Mutating a nanobody against a RelE toxin

The target is the addiction module toxin RelE from Bdellovibrionales, or possibly one domain of it. Its site is mostly helical, bringing together a stretch near the N-terminus and a longer one near the C-terminus. The binder is a 116-residue nanobody, numbered sequentially rather than by an antibody scheme.

Target sequence: MRRIFIYSPLILKRLAEFAEPEDKARQIENELLNNPESGDVVPATGGVRKFRLPDEGRGKGKRGGIRVFFLDLPHVEKIHLLYLLRKGESTDLAADEKKLLRDLVLILKRESKP

Starting nanobody: QVQLQESGGGLVQAGGSLRLSCAASGNISSFLFVGWYRQAPGKEREFVAGIYDEKTASADSVKGRFTISRDNAKNTVYLQMNSLKPEDTAVYYCAALDEDSLRAYWGQGTQVTVSS

Modelled complex:
Amino acid sequence: MRRIFIYSPLILKRLAEFAEPEDKARQIENELLNNPESGDVVPATGGVRKFRLPDEGRGKGKRGGIRVFFLDLPHVEKIHLLYLLRKGESTDLAADEKKLLRDLVLILKRESKP
Amino acid sequence: QVQLQESGGGLVQAGGSLRLSCAASGNISSFLFVGWYRQAPGKEREFVAGIYDEKTASADSVKGRFTISRDNAKNTVYLQMNSLKPEDTAVYYCAALDEDSLRAYWGQGTQVTVSS
């Protein structure tokens, strides 16, 4: 399965906060290449999904990893990496956040028209 | 705390133009997404135009007439409205997704009135 990963400016800033940004990015990409339908659909956003990147340290399966928000557009073989939440950060997205995110998704879908 | 402030609304004749501005108060931060929305009396608030990174889209009802743009140095987003019609009469709101929290912030709105 092939995908081109498109990083938002925001997720690039968050990745740069890690000691090894390139390794973290590779970890995210590998998870999504293994299962691009992984993670939960965020309702009412037009297709944004979120998944938790596994913690590679002690206590495999423990919570405390990062959450990655992405949009998979398989018809153009692109995955847009939109946002990343660090441990301890929360996203209970309210209706307003979902509405704005849906309109962002509209931009991405229109740009990806053949 | 982020606050958004719209400006540039007013009364204009059909066929005229206005430019709306959306500026954040306080320290300027990046937004993941900025959009313009409008609400006419008795109607639901609707999407008008949005910008993500350098990419834009607009609602079909304003396509070709309204253009969204960003001045990155000022962290200000504009809505250029041309060929205005009476049906464009509404309160226009700026909204943004904050880059740190993904919280939505809304401006107080600016009235645009297009007379026939």

All structures and binding effects here are computed, not measured.

At the start, the nanobody's Phe33, Tyr37, Phe47, Tyr52, Ala57 and Leu97 cover a hydrophobic surface that includes target Leu100, Leu101, Leu104, Leu106, Ile107 and Leu108. Binder Leu32 spans target Leu10 and Leu104. Among the polar contacts, binder Tyr37 hydrogen bonds to target Asp103, and binder Asp60 and Glu99 form salt bridges with target Arg110 and Lys13, respectively. Every mutation is in the nanobody, and each candidate is built on the best design so far, called the baseline.

Candidate 1, D53W+S58Q, is expected to bind the target about as well as the baseline. Both positions are in CDR2. Tryptophan rests against target Pro9 as the aspartate did, and Gln58 keeps the hydrogen bond to target Arg110. That bond uses the binder's backbone, which may explain why it survives the new side chain. The baseline stays.

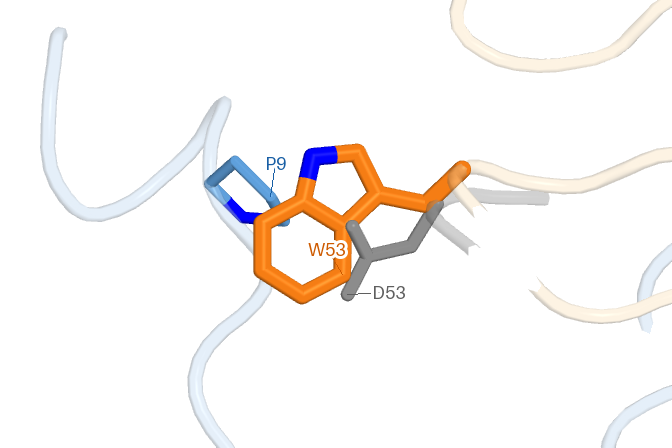
D53W beside target Pro9, with the old side chain in gray, the new one in orange and the target in blue. Each close-up shows one of several predicted models, with close polar atoms joined by dashes; the text goes by what most predictions agree on, which may be fewer bonds.

Candidate 2, Y52Q+S58R, is predicted to bind worse than the baseline and is dropped. In CDR2, Tyr52 lies against target Ser8, Leu104 and Leu108, whereas glutamine reaches Leu104 and Ile107. Binder Arg58 only grazes target Arg110, and the backbone hydrogen bond disappears, along with binder Asp60's salt bridge and binder Asp53's contact with target Pro9. Losing an aromatic ring and placing one arginine near another are both plausible costs.

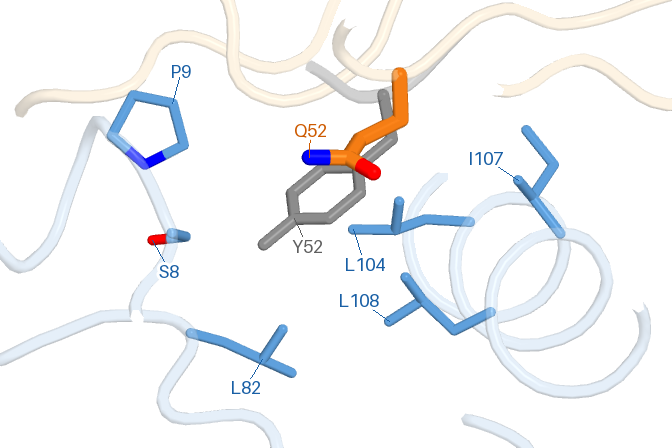
Y52Q with target Ser8, Pro9, Leu82, Leu104, Ile107 and Leu108.

Candidate 3, D53S+S58Y, is computed to bind less strongly than the baseline and is set aside. Binder Ser53 lets go of target Pro9, although Tyr58 preserves the backbone bond to target Arg110. In the framework, Phe47 loses target Leu106, and Lys63 comes close to the similarly charged target Arg110. The penalty may therefore extend beyond the mutated positions.

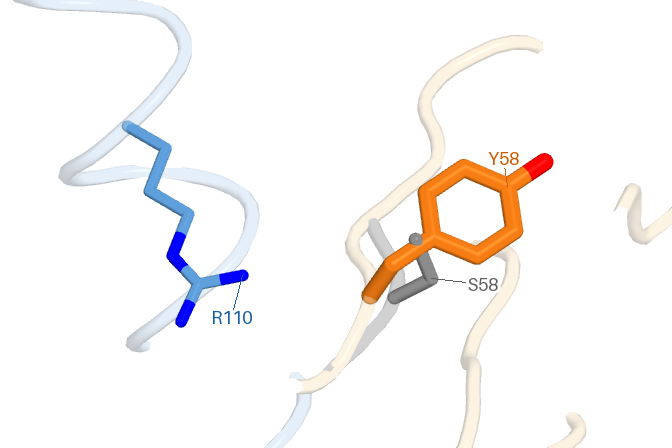
S58Y beside target Arg110.

Candidate 4 is K55S+S58Y, and its computed effect on binding is a reduction from the baseline. In CDR2, Ser55 keeps the lysine's contact with target Glu111 and adds a hydrogen bond, but Tyr58 now only brushes target Arg110. Binder Phe47 and Asp53 lose target Leu106 and Pro9, the Asp60 salt bridge breaks, and binder Lys63 again approaches Arg110. The new bond apparently cannot offset these changes, and neither mutation is kept.

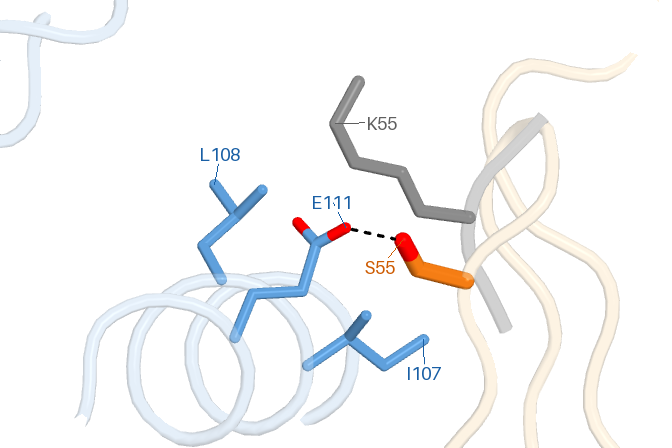
K55S with target Ile107, Leu108 and Glu111.

For candidate 5, the calculations indicate that L32F+D98Y favors complex formation over the baseline. In CDR1, Phe32 retains the leucine's contacts with target Leu10 and Leu104 and extends to Ser8 and Leu82. Position 98 in CDR3 has no lasting contact as either aspartate or tyrosine. A larger ring filling a hydrophobic recess is the natural reading, though the mutations are not tested separately. Both enter the baseline.

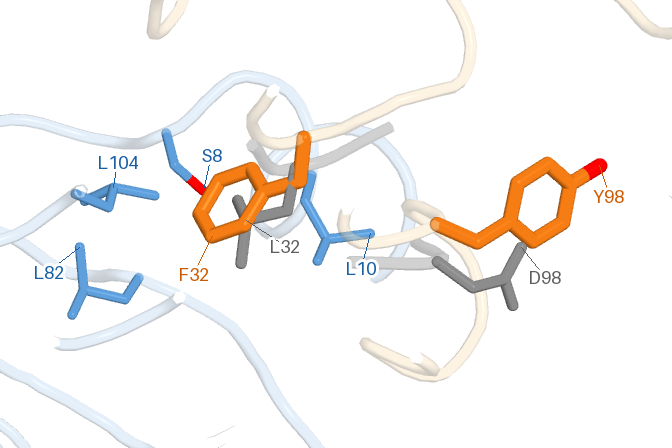
L32F+D98Y with target Ser8, Leu10, Leu82 and Leu104.

Candidate 6, G50N+R103L, is expected to be a far poorer binder than the baseline and is discarded. In CDR2, Asn50 presses against target Ile107, which glycine hardly reached, while position 103 in CDR3 stays at the fringe of target Glu97. Binder Phe33 and Phe47 lose target Ile107 and Leu106, and binder Ser58 loses its bond to target Arg110. A side chain at position 50 may wedge the helix away from these neighbors.

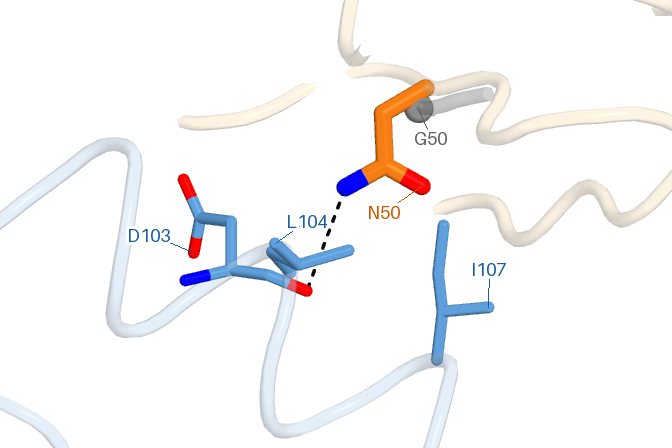
G50N with target Asp103, Leu104 and Ile107.

Candidate 7, A95L+L102P, is predicted to bind far less avidly than the baseline, which stands. Before mutation, these CDR3 residues touch target Leu100 and Tyr83, respectively. The variant cannot be placed reliably on the target, so its contacts are unknown. Leucine might overfill the alanine's space, or proline might distort the loop.

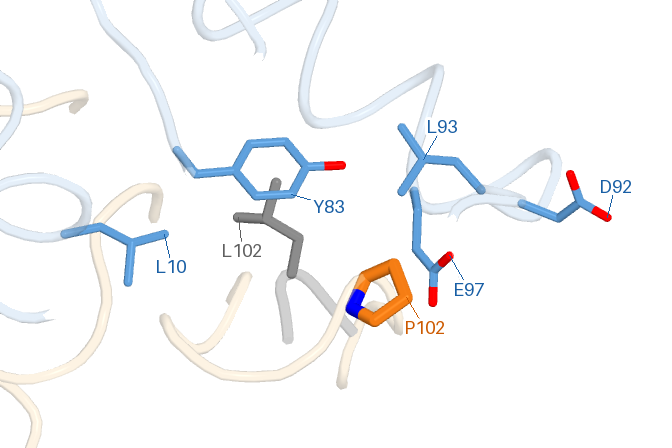
L102P laid onto the earlier design's pose, with target Leu10, Tyr83, Asp92, Leu93 and Glu97.

Next to the baseline, candidate 8, T56S+E99F, is predicted to bind about equally well. Position 56 in CDR2 skims target Ile107 either way. In CDR3, Phe99 keeps the glutamate's contacts with target Leu10 and Lys13 but cannot form its salt bridge. Either that bridge contributes little or the ring compensates for it. The baseline is unchanged.

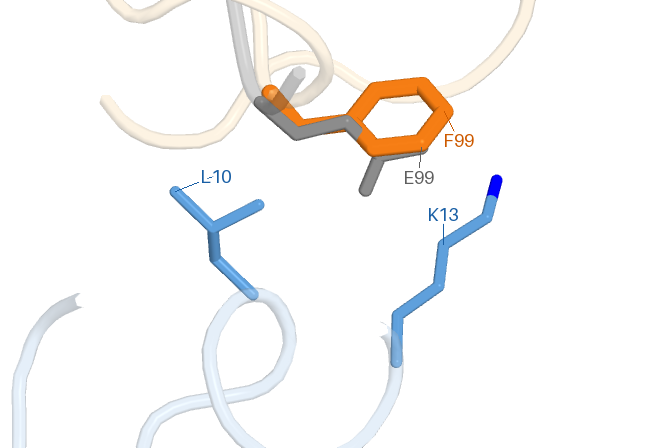
E99F with target Leu10 and Lys13.

Candidate 9, E99D+D100N, is computed to bind about as strongly as the baseline. The shorter binder Asp99 gives up target Lys13, stays against Leu10 and gains a backbone hydrogen bond to Tyr83. Binder position 100 trades a faint contact with target Arg14 for its own backbone bond to Tyr83. This part of CDR3 appears able to exchange polar partners at little cost. Neither mutation is carried forward.

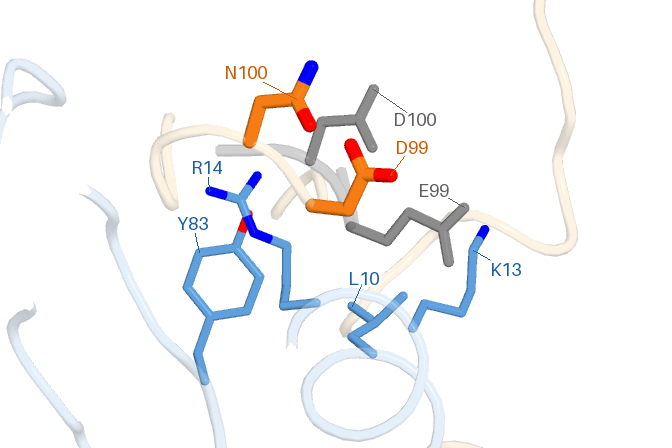
E99D+D100N with target Leu10, Lys13, Arg14 and Tyr83.

Candidate 10 is F32K+S58Y, and its predicted effect on binding is a large reduction from the baseline. It replaces the ring that meets target Ser8, Leu10, Leu82 and Leu104, and the serine whose backbone bonds to target Arg110. No dependable arrangement of the complex emerges. Lysine among leucines is probably unfavorable, but S58Y also appears in earlier losing candidates and may share the blame. The pair is dropped.

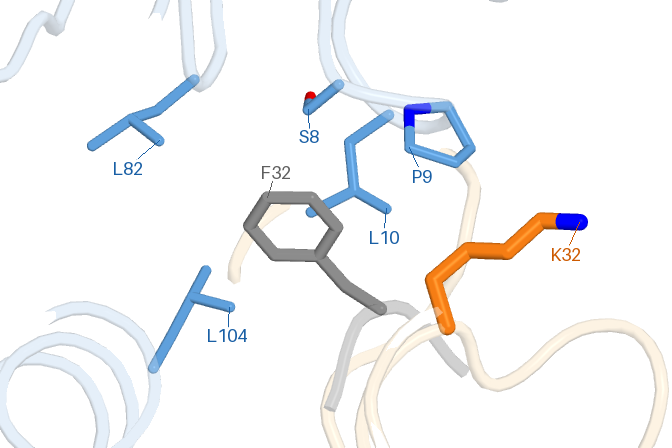
F32K with target Ser8, Pro9, Leu10, Leu82 and Leu104.

For candidate 11, the calculations indicate that Y52L+A96I strongly disfavors complex formation, so the baseline remains. Binder Leu52 meets target Leu104 and Leu108 just as tyrosine does. In CDR3, Ile96 loses the alanine's marginal contact with target Leu100, while Arg103 gains a salt bridge to target Glu97. These contacts do not explain so large a decline.

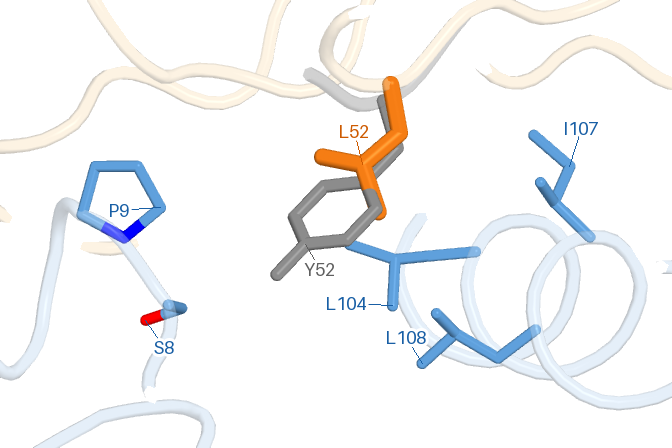
Y52L with target Ser8, Pro9, Leu104, Ile107 and Leu108.

Relative to the baseline, candidate 12, F33I+K55T, is modelled as a poorer binder and is not kept. In CDR1, Ile33 holds target Asp103, Leu104 and Ile107 but lacks the phenylalanine's reach to Leu100. Binder Thr55 stays against target Glu111, and both it and binder Tyr52 pick up target Ile107. The missing ring, or the missing positive charge beside Glu111, may outweigh those gains.

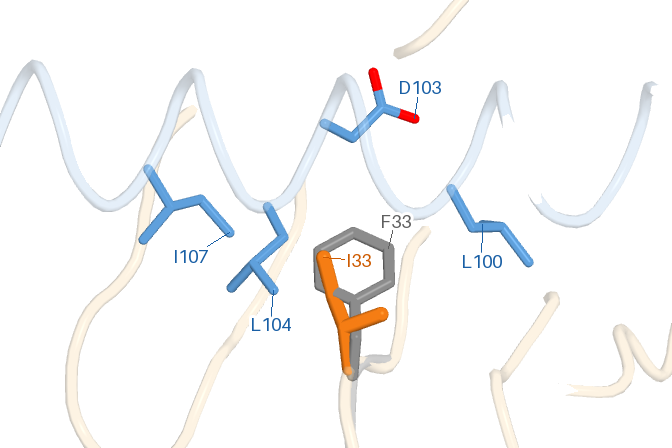
F33I with target Leu100, Asp103, Leu104 and Ile107.

Candidate 13, F32D+R103S, is expected to bind less avidly than the baseline and is set aside. Binder Asp32 touches target Leu10 and hydrogen bonds to its backbone, but abandons Ser8, Leu82 and Leu104. Binder Ser103, like the arginine, scarcely meets target Glu97. Elsewhere in CDR3, Leu97 loses target Glu97 and Ser101 gains a backbone bond to target Tyr83. Together with candidate 10, this suggests that neither charge suits position 32.

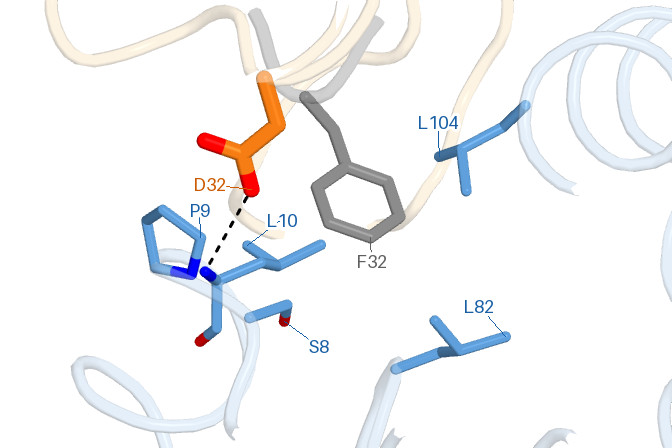
F32D with target Ser8, Pro9, Leu10, Leu82 and Leu104.

Next to the baseline, candidate 14, G50Y+A95V, is predicted to bind far worse and is discarded. The original glycine sits just at target Ile107 and the alanine against target Leu100. With both enlarged, the model finds no trustworthy placement. Crowding would fit candidates 6 and 7 as well, although neither position is ever changed alone.

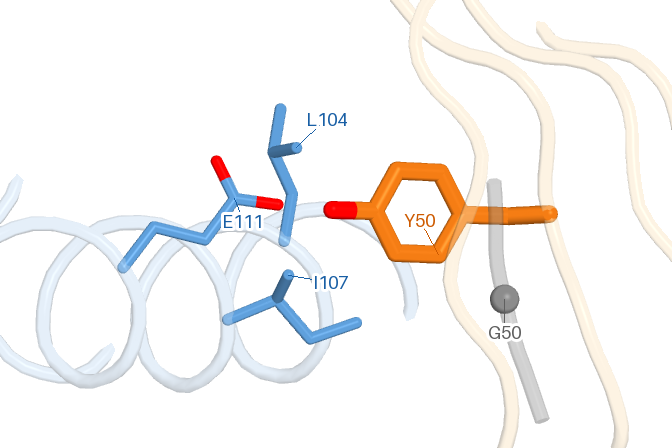
G50Y with target Leu104, Ile107 and Glu111.

Candidate 15, D100G+A104P, is predicted to bind more strongly than the baseline and replaces it. In CDR3, Asp100 only skirts target Arg14, whereas glycine lies lightly along Pro9, Leu10, Lys13, Arg14 and Tyr83. Binder Pro104 settles on target Leu100, giving up the alanine's contacts with Asp96 and Glu97, including a backbone hydrogen bond. Binder Phe32 shifts from target Leu104 to Pro9, binder Tyr52 gains target Ile107, and binder Phe33 loses target Leu100 and Asp103. Binder Lys63 also nears target Arg110, so that proximity is not prohibitive. Glycine's flexibility and proline's rigidity may reseat the loop, but the contacts show no single cause.

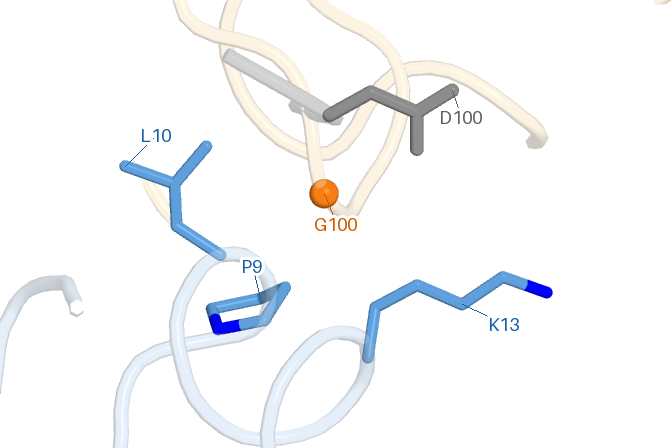
D100G with target Pro9, Leu10 and Lys13.

Candidate 16 is A57V+G100Y, and its computed effect on binding is a large reduction from the baseline. In CDR2, Val57 touches target Ile107 and Arg110 as alanine does. Binder Tyr100 replaces the glycine's light contacts by leaning on target Lys13 and hydrogen bonding to it. The contacts alone do not account for the loss, though added bulk at either position could strain the fit. Both mutations are dropped.

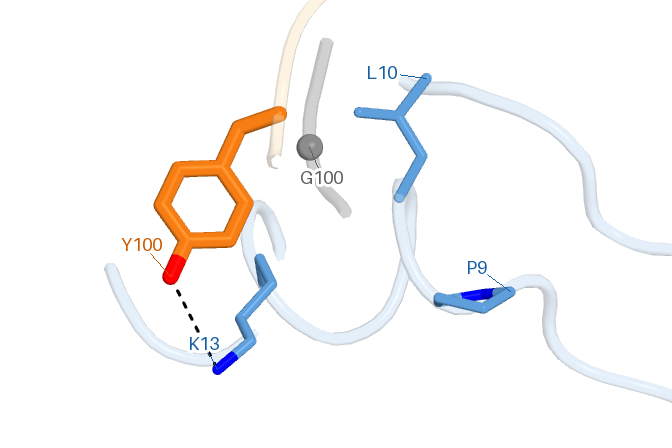
G100Y with target Pro9, Leu10 and Lys13.

For candidate 17, the calculations indicate that F31I+F33Y favors complex formation over the baseline, and both mutations are kept. In CDR1, position 31 makes no persistent target contact before or after, and Tyr33 lies on target Leu104 and Ile107 as phenylalanine did. The gain is not evident from these contacts. It could come from the added hydroxyl or from a subtle change in loop shape.

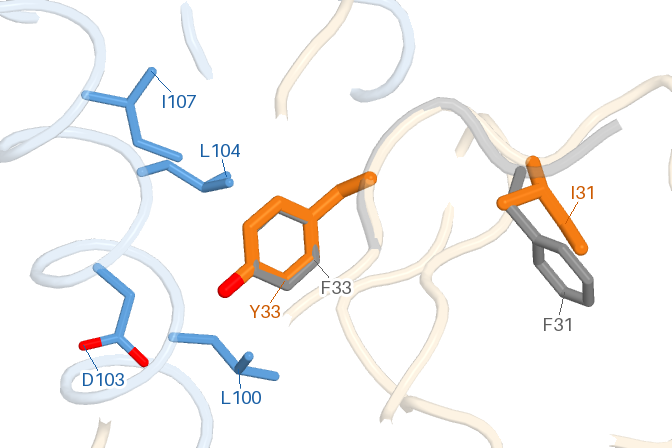
F31I+F33Y with target Leu100, Asp103, Leu104 and Ile107.

The best design overall is candidate 17, which carries F31I+L32F+F33Y+D98Y+D100G+A104P. It is predicted to bind far better than the starting nanobody, and its interface is modelled with confidence.

Final nanobody: QVQLQESGGGLVQAGGSLRLSCAASGNISSIFYVGWYRQAPGKEREFVAGIYDEKTASADSVKGRFTISRDNAKNTVYLQMNSLKPEDTAVYYCAALYEGSLRPYWGQGTQVTVSS

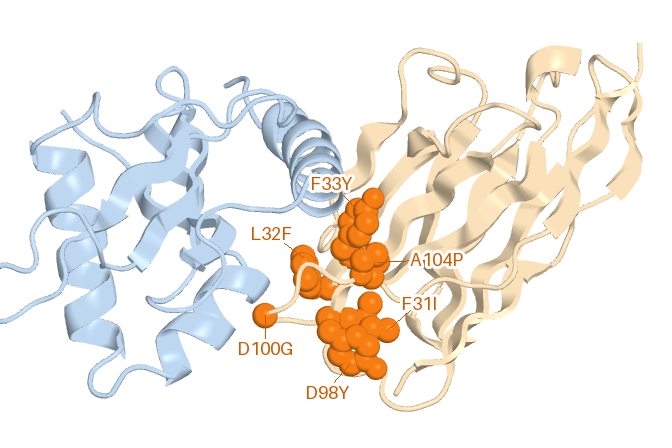
The whole final complex, with the target in pale blue, the binder in pale orange and side chains that differ from the start as orange spheres.

Against this target, the predictions favor aromatic and aliphatic side chains across the hydrophobic parts of both helices. Binder Phe32 covers target Pro9 and Leu10, binder Tyr33 covers target Leu104 and Ile107, and binder Tyr52 spans target Pro9, Ile107 and Leu108. From CDR3, Leu97 and Pro104 meet target Leu100, while Leu102 nestles among target Leu10, Tyr83, Leu93, Glu97 and Leu101. The framework contributes too, with Phe47 against target Asp103 and Leu106, Tyr37 hydrogen bonded to target Asp103, and Glu44 in a salt bridge with target Lys99. At the edge, binder Lys55 rests against target Glu111.

The predictions also favor keeping binder Gly50, Ala57, Ala95, Ala96 and Gly100 small, while position 99 tolerates quite different side chains. They argue against a charge at binder position 32, loss of the ring at 33 or 52, arginine or tyrosine at 58, and proline at 102. Because the mutations come in pairs, each of these preferences is an inference, but together they point to rings over the target's hydrophobic patches and small residues where the binder sits close to the helices.